# A nanobody against a Spirochaetales DNA-binding protein

An isoleucine projects from a helix of the target, a DNA-binding protein from Spirochaetales (possibly a single domain of it). The starting nanobody surrounds this side chain with its framework and its binding loops CDR2 and CDR3.

Target: MKVMTSLRALLALNMKEQRRISGISQAKLAEKVNTSTHYIGMIETGKKFPSPEMLERIAAALAIDSPDLFSKKDYSPDAIKKFEEQVLQDIENVMAARLKELQQDTQRKS

Starting nanobody: DVQLQESGGGLVQAGGSLRLSCAASGSISGFRSMGWWRQAPGKEREFVARISGRGRTFLADSVKGRFTISIDSAENTLALQMNRLKPEDTAVYYCFADYRKVYWGQGTQVTVSS

Modelled complex:
Amino acid sequence: MKVMTSLRALLALNMKEQRRISGISQAKLAEKVNTSTHYIGMIETGKKFPSPEMLERIAAALAIDSPDLFSKKDYSPDAIKKFEEQVLQDIENVMAARLKELQQDTQRKS
Amino acid sequence: DVQLQESGGGLVQAGGSLRLSCAASGSISGFRSMGWWRQAPGKEREFVARISGRGRTFLADSVKGRFTISIDSAENTLALQMNRLKPEDTAVYYCFADYRKVYWGQGTQVTVSS
Repeated sequence: MKVMTSLRALLALNMKEQRRISGISQAKLAEKVNTSTHYIGMIETGKKFPSPEMLERIAAALAIDSPDLFSKKDYSPDAIKKFEEQVLQDIENVMAARLKELQQDTQRKS
Repeated sequence: DVQLQESGGGLVQAGGSLRLSCAASGSISGFRSMGWWRQAPGKEREFVARISGRGRTFLADSVKGRFTISIDSAENTLALQMNRLKPEDTAVYYCFADYRKVYWGQGTQVTVSS
């Protein structure tokens, strides 16, 4: 499977963000998954790609589910779908309000 | 859009317990994680605890063994059980939800008297 952004880049970006959310350093993450800080740094610069087993330990240490290590930075499929649904609802609400105003204005002018 | 509301804060004696809750209004499906940060007066924000949708948890070393984080699926709420509280735990506690972006609650005050 070919991705628009490499798996290495997605992992690097997501690990950095998820460490920030937990307020932990590369050294603290390395400690939790029993590896070197250097190795975590290499993953986060795209220079190394961990084994499936290490990916599971990283996800557990970050308190996320393993697939989330590869989410696109601002979007997941569910988030995109929910965003689209909310936009459609907002449009419908605005349209309904504007039609009500038009009906009221028409009654006033008549 | 996600709105988070904390509750359960208050004043408690050292050694006591409190249970914080965080209710989400709107859709909460698809959260990568939820959790808590805290901020004491004059100090920087400090991570407290985090939980994934499948129940993976991570707690700060300063609260490990004393605090427990959970999601109550029946009530769609995040909880933080705080036991053996110390004056150092005095802070405003903020709930967060990591979804498309990180959403934050308004905060609830926890005060632990010595």

All structures and effects on binding are computational predictions, not measurements. Numbering is sequential along each chain and follows no antibody scheme; the isoleucine is target Ile21. Edits are always to the binder, and each design is compared with the reference, the best design so far.

## CDR2 and its neighboring loops

The first design combines Ile28→Asp, Arg50→Ile, Arg56→Trp and Tyr99→Trp, and ranks lower than the start. Binder residues 28 and 99 have no stable contacts to lose. In CDR2, however, Arg50 hydrogen-bonds to target Gln18, Ser22 and the Leu62 backbone, while Arg56 forms a salt bridge with target Glu56. Hydrophobic replacements probably forfeit these bonds, though the variant cannot be placed reliably.

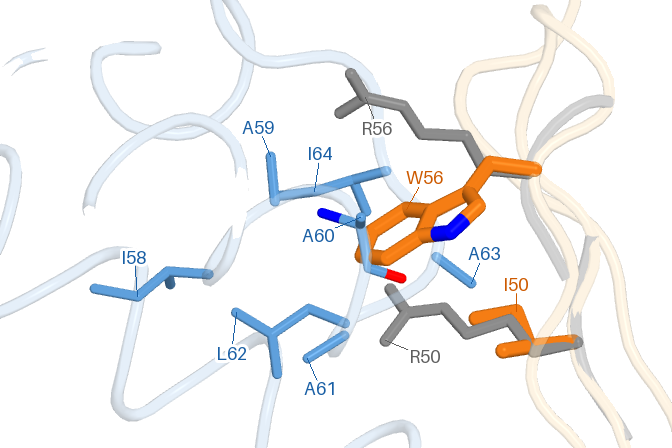
Arg56→Trp and Arg50→Ile are overlaid on the reference pose, with old side chains gray, new ones orange and target Ile58 to Ile64 blue. Here and below, any dashes link polar atoms that lie close in one sampled model; a bond that most other predictions lack is treated as absent in the text.

Ser33→Ala and Gly53→Met, together with Arg50→Ile and Arg56→Trp, also rank lower. Binder Ser33 and Gly53 only graze the target, and the new pose is again uncertain. Suspicion falls on the shared arginine edits, but neither is tested alone.

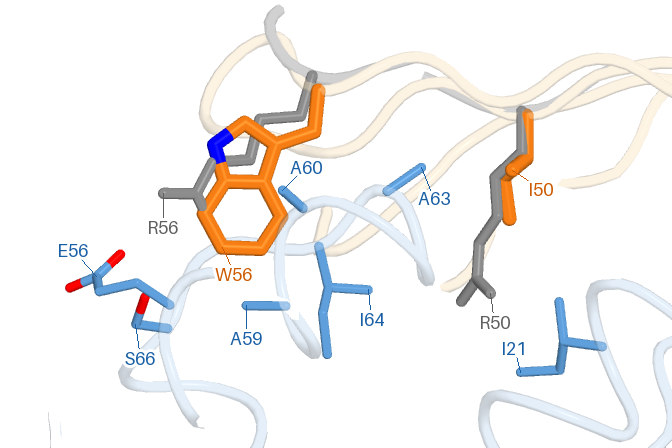
Arg56→Trp and Arg50→Ile are overlaid on the reference pose near target Ile21, Glu56, Ala63 and Ile64.

Arg54→Gln leaves the rank about the same and is not kept. Both side chains rest against target Asp65, suggesting that the charge adds little in this pose.

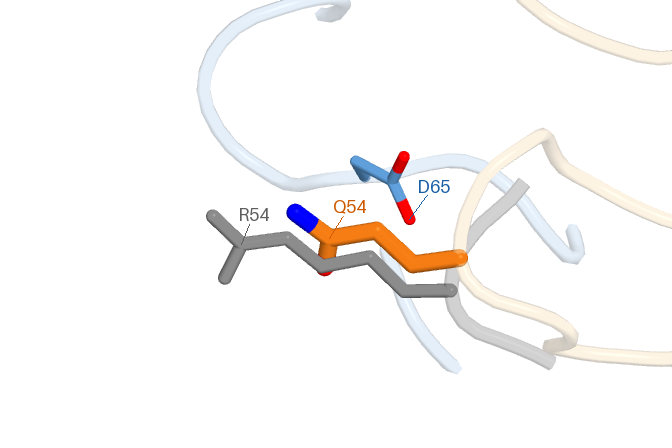
Arg54→Gln is shown beside target Asp65.

## CDR3 at the target's Ile21 helix

With Phe96→Leu, the design ranks far higher and becomes the reference. Leucine, like phenylalanine, lies against target Ile21, but the nanobody shifts. Binder Arg32 gains a salt bridge to target Glu17, and binder Arg54 gains one to target Asp68, plus contact with Pro67. Binder Arg50 leaves target Ala63. The smaller side chain may let the nanobody settle where these charges can pair.

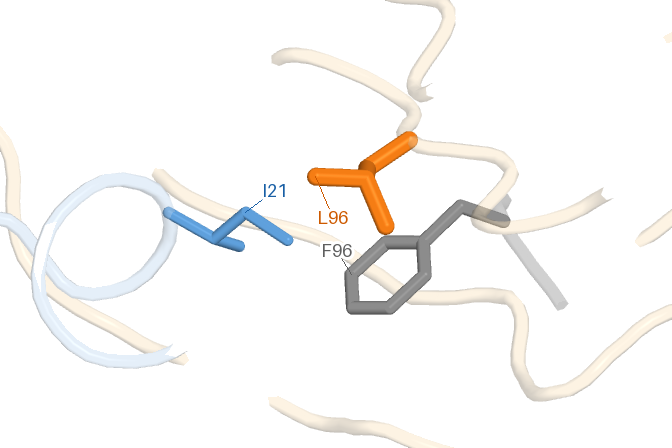
Phe96→Leu is shown beside target Ile21.

Asp98→Lys ranks far lower. The aspartate, although close to the like-charged target Glu17, hydrogen-bonds to target Gln18 and pairs with Lys73. No dependable pose emerges for the variant, but reversing the charge plausibly turns that pairing into repulsion.

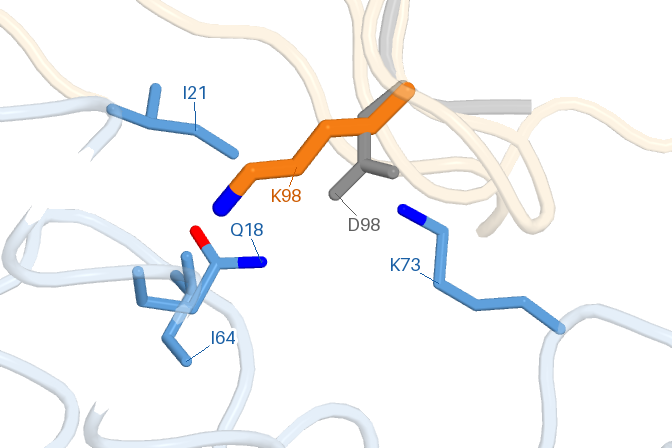
Asp98→Lys is overlaid on the reference pose among target Gln18, Ile21, Ile64 and Lys73.

## CDR2 and CDR3 along target Ala63 to Ser76

A design carrying Arg54→Val, Arg56→Lys, Arg100→Trp and Lys101→Glu ranks lower. In CDR2, Lys56 preserves the salt bridge that Arg56 now makes with target Asp65, but Val54 loses those to target Asp65 and Asp68. In CDR3, Trp100 reaches target Tyr75 and Ser76, while Glu101 gives up a faint contact with target Lys73. The lost bridges may outweigh the new packing.

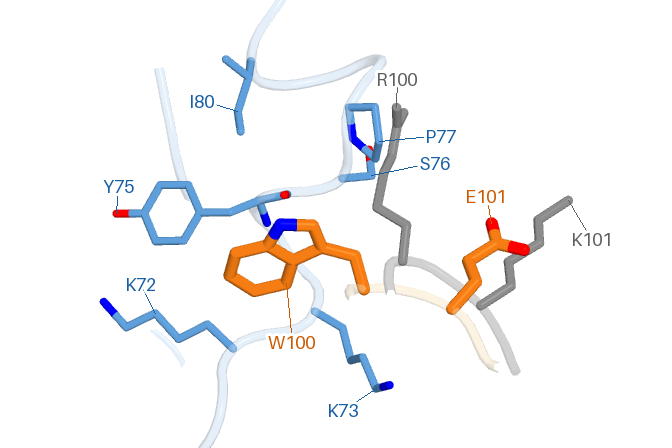
Arg100→Trp and Lys101→Glu appear with target Lys73, Tyr75 and Ser76.

Arg54→Lys alone sends the rank far lower. Arginine lies against target Pro67 and bridges to Asp65 and Asp68, whereas lysine only brushes Asp65. Charge alone seems insufficient here: arginine's broad guanidinium group can span carboxylates that lysine's amine may miss.

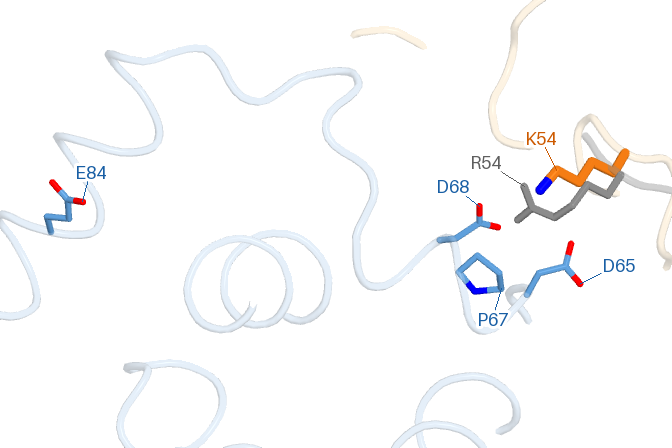
Arg54→Lys appears with target Asp65, Pro67 and Asp68.

Further along CDR2, Phe58→Ser ranks far lower. The ring covers target Ala63 and Ile64, while serine just skims target Lys32 and Ala63. The nanobody shifts, gaining framework contacts with target Ser22 and Gly23 but losing the bonds from its Arg32 to target Asn14 and Glu17. Serine may be too small and polar for this patch.

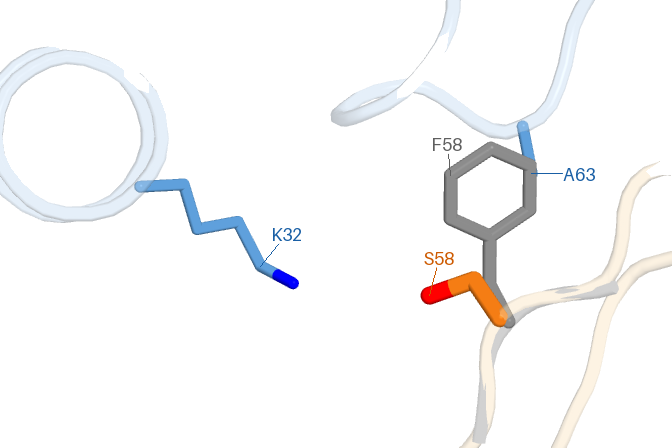
Phe58→Ser appears near target Lys32 and Ala63, with the old binder overlaid on the new pose.

Tyr99→Ser in CDR3 makes no appreciable difference to the rank, so the reference stands. Either residue has only glancing contact with target Lys73, so the ring appears dispensable.

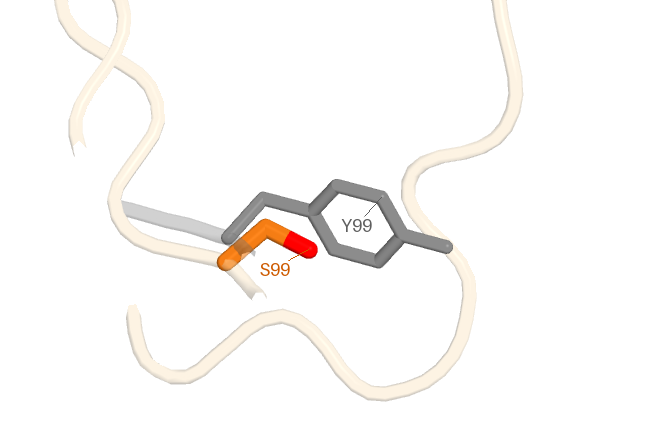
Tyr99→Ser is shown with no target residue near enough to draw.

Together, Arg54→Tyr, Phe58→Ile, Tyr99→Asp and Val102→Tyr rank far lower. The edits remove the arginine serving target Asp65 and Asp68, reshape the residue covering target Ala63 and Ile64, and enlarge a neighbor of target Ile21. Without a trustworthy pose or separate tests, the cause remains open.

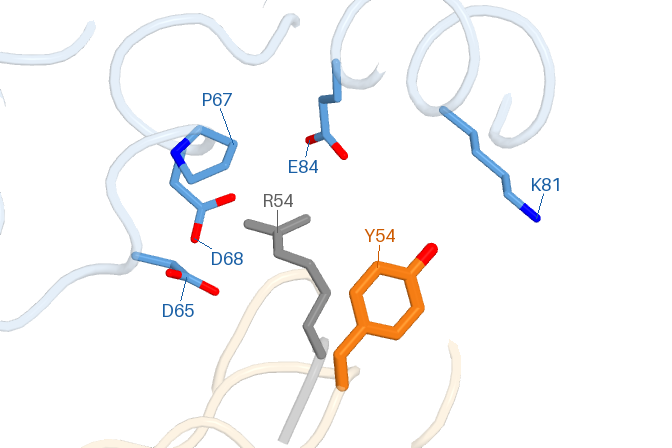
Arg54→Tyr is overlaid on the reference pose near target Asp65, Pro67 and Asp68.

## The loops around target Asp68 and Lys73

Arg32→Ile in CDR1 ranks higher and is carried forward. Arginine bonds to target Asn14, Glu17 and the Asp68 backbone, but brings its positive charge close to target Lys73. Isoleucine gives up those bonds while staying against target Asp68, Ser71 and Lys73. Binder Arg100 also gains a backbone hydrogen bond with target Asp74, and binder Trp104 meets target Ile21. Relief of repulsion and these added contacts may more than repay the loss.

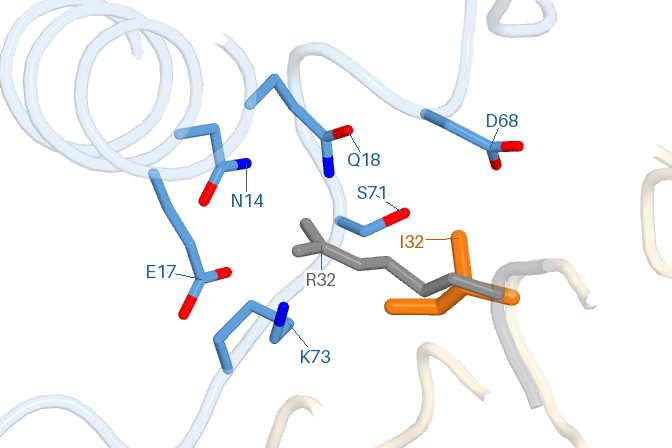
Arg32→Ile appears among target Asn14, Glu17, Asp68, Ser71 and Lys73.

Against this reference, Arg54→Thr ranks lower. Threonine hardly reaches target Asp65, and the salt bridges and contact with target Pro67 disappear. A new hydrogen bond from binder Ser52 to target Asp65 apparently does not compensate.

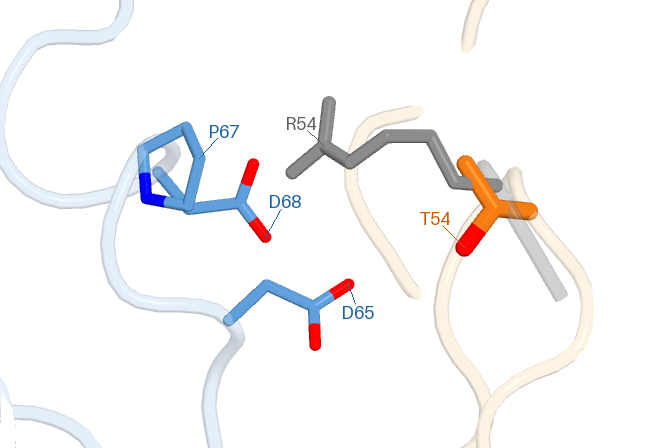
Arg54→Thr appears with target Asp65, Pro67 and Asp68.

The combination of Ile32→Pro, Arg50→Met, Phe58→Asp and Asp98→Arg ranks far lower. Its pose is unresolved, and any of the edits could contribute. Proline constrains CDR1, methionine cannot reproduce arginine's hydrogen bonds, aspartate brings charge to a nonpolar patch, and Arg98 could repel target Lys73.

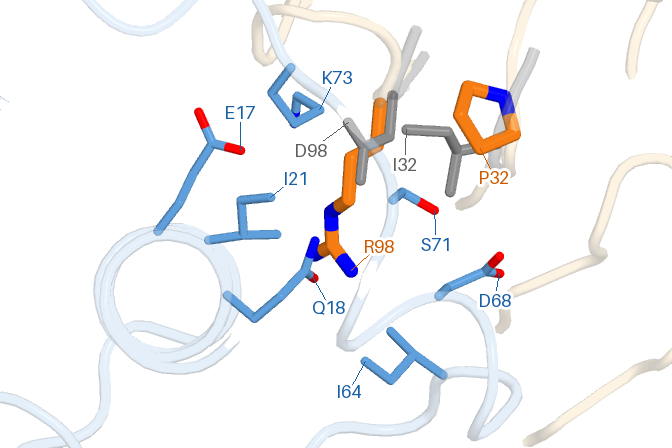
Asp98→Arg and Ile32→Pro are overlaid on the reference pose near target Gln18, Asp68, Ser71 and Lys73.

Arg54→Ser, Leu96→Phe, Asp98→Asn and Tyr99→Ala yield a design that ranks far lower. Binder Ser54 hydrogen-bonds to target Asp65, binder Asn98 to target Gln18 and Lys73, and binder Ala99, through the backbone, to Lys73. However, the salt bridges from positions 54 and 98 vanish, and the pose shifts with phenylalanine back against target Ile21. Both the reversion and the lost charges may matter.

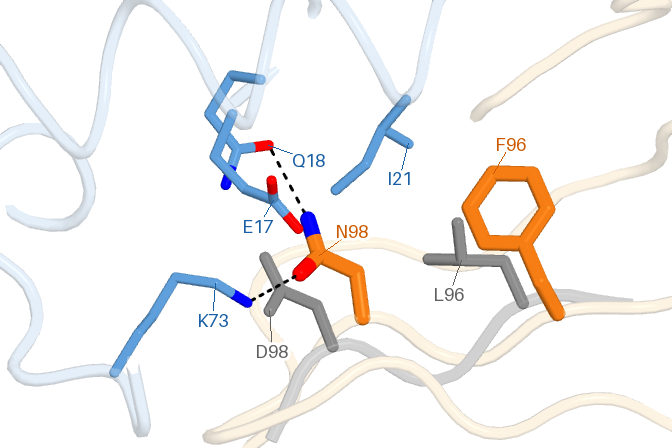
Asp98→Asn and Leu96→Phe appear with target Glu17, Gln18, Ile21 and Lys73.

## CDR2 along target Ala60 to Asp68

Gly53→Arg, Arg54→Ser, Phe58→Leu and Tyr99→Ser yield a design that ranks higher and becomes the reference. Where glycine has no lasting contact, Arg53 forms a salt bridge with target Asp68, while Ser54 hydrogen-bonds to target Asp65. The pair seems to share the former job of Arg54. Binder Leu58 touches the target only lightly, and Ser99 makes a backbone hydrogen bond to target Lys73. The pose shifts too, bringing framework Trp37 and Phe47 onto target Gly23 and Ser22. No single edit can take the credit.

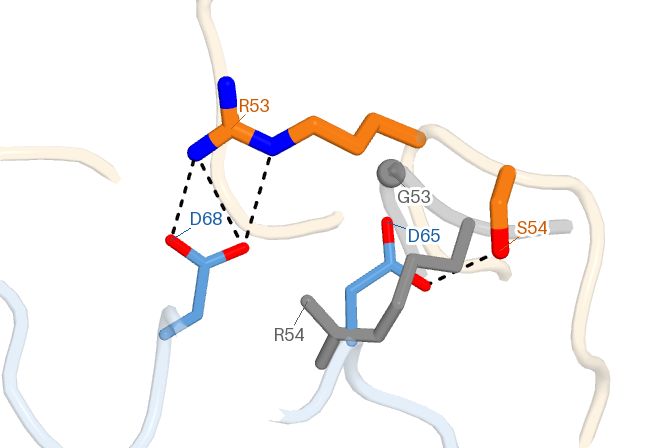
Arg54→Ser and Gly53→Arg appear near target Asp65 and Asp68, with the old binder overlaid on the new pose.

Arg56→Ile ranks about level and is not adopted. Isoleucine keeps contact with target Ala63 but loses Ala60 and the hydrogen bond to the Ile64 backbone. Binder Arg50 gains contact with target Ala63, perhaps offsetting the loss.

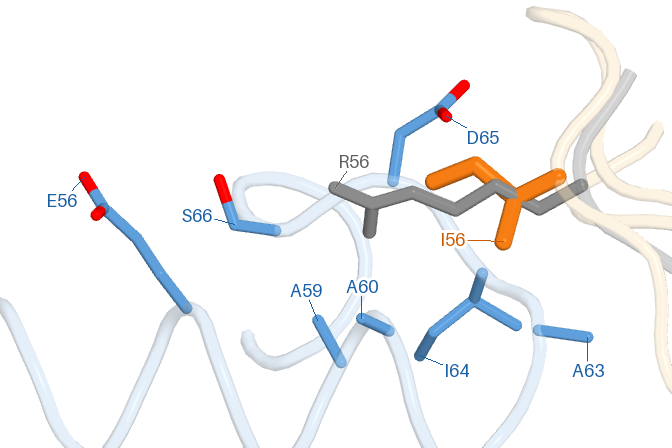
Arg56→Ile appears with target Glu56, Ala60, Ala63 and Ile64.

## The whole interface

The best design carries Arg32→Ile, Gly53→Arg, Arg54→Ser, Phe58→Leu, Phe96→Leu and Tyr99→Ser. It ranks far higher than the start, and its interface is predicted with confidence.

Final nanobody: DVQLQESGGGLVQAGGSLRLSCAASGSISGFISMGWWRQAPGKEREFVARISRSGRTLLADSVKGRFTISIDSAENTLALQMNRLKPEDTAVYYCLADSRKVYWGQGTQVTVSS

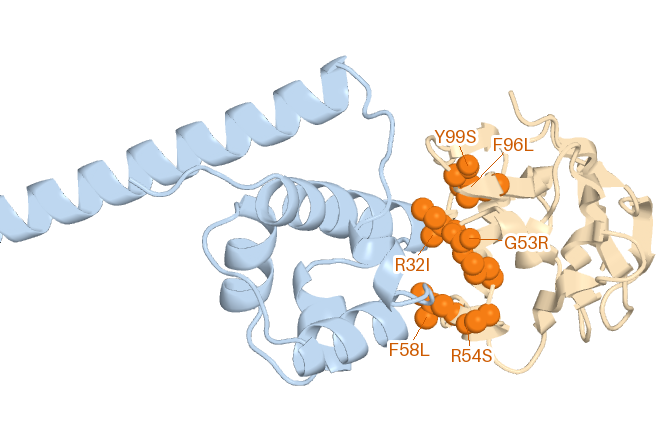
The final complex shows the target in pale blue and the binder in pale orange, with side chains changed from the start as orange spheres.

The predictions favor a hydrophobic surround for target Ile21, including binder Trp37 and Val102, with leucine preferred to phenylalanine at 96. Beside it, they favor polar partners for target Gln18: binder Arg50, which is only ever replaced alongside other edits, and Asp98, which also pairs with target Lys73. Isoleucine suits binder position 32 better than arginine.

Target Asp65 and Asp68 are best served by a CDR2 arginine, either at 54 or at 53 with serine beside it. Binder position 58 appears to prefer a sizeable nonpolar residue, while 56 and 99 tolerate the single edits tried. The predictions argue against positive charge at 98, serine at 58, and removing the arginine that pairs with target Asp68 without supplying another.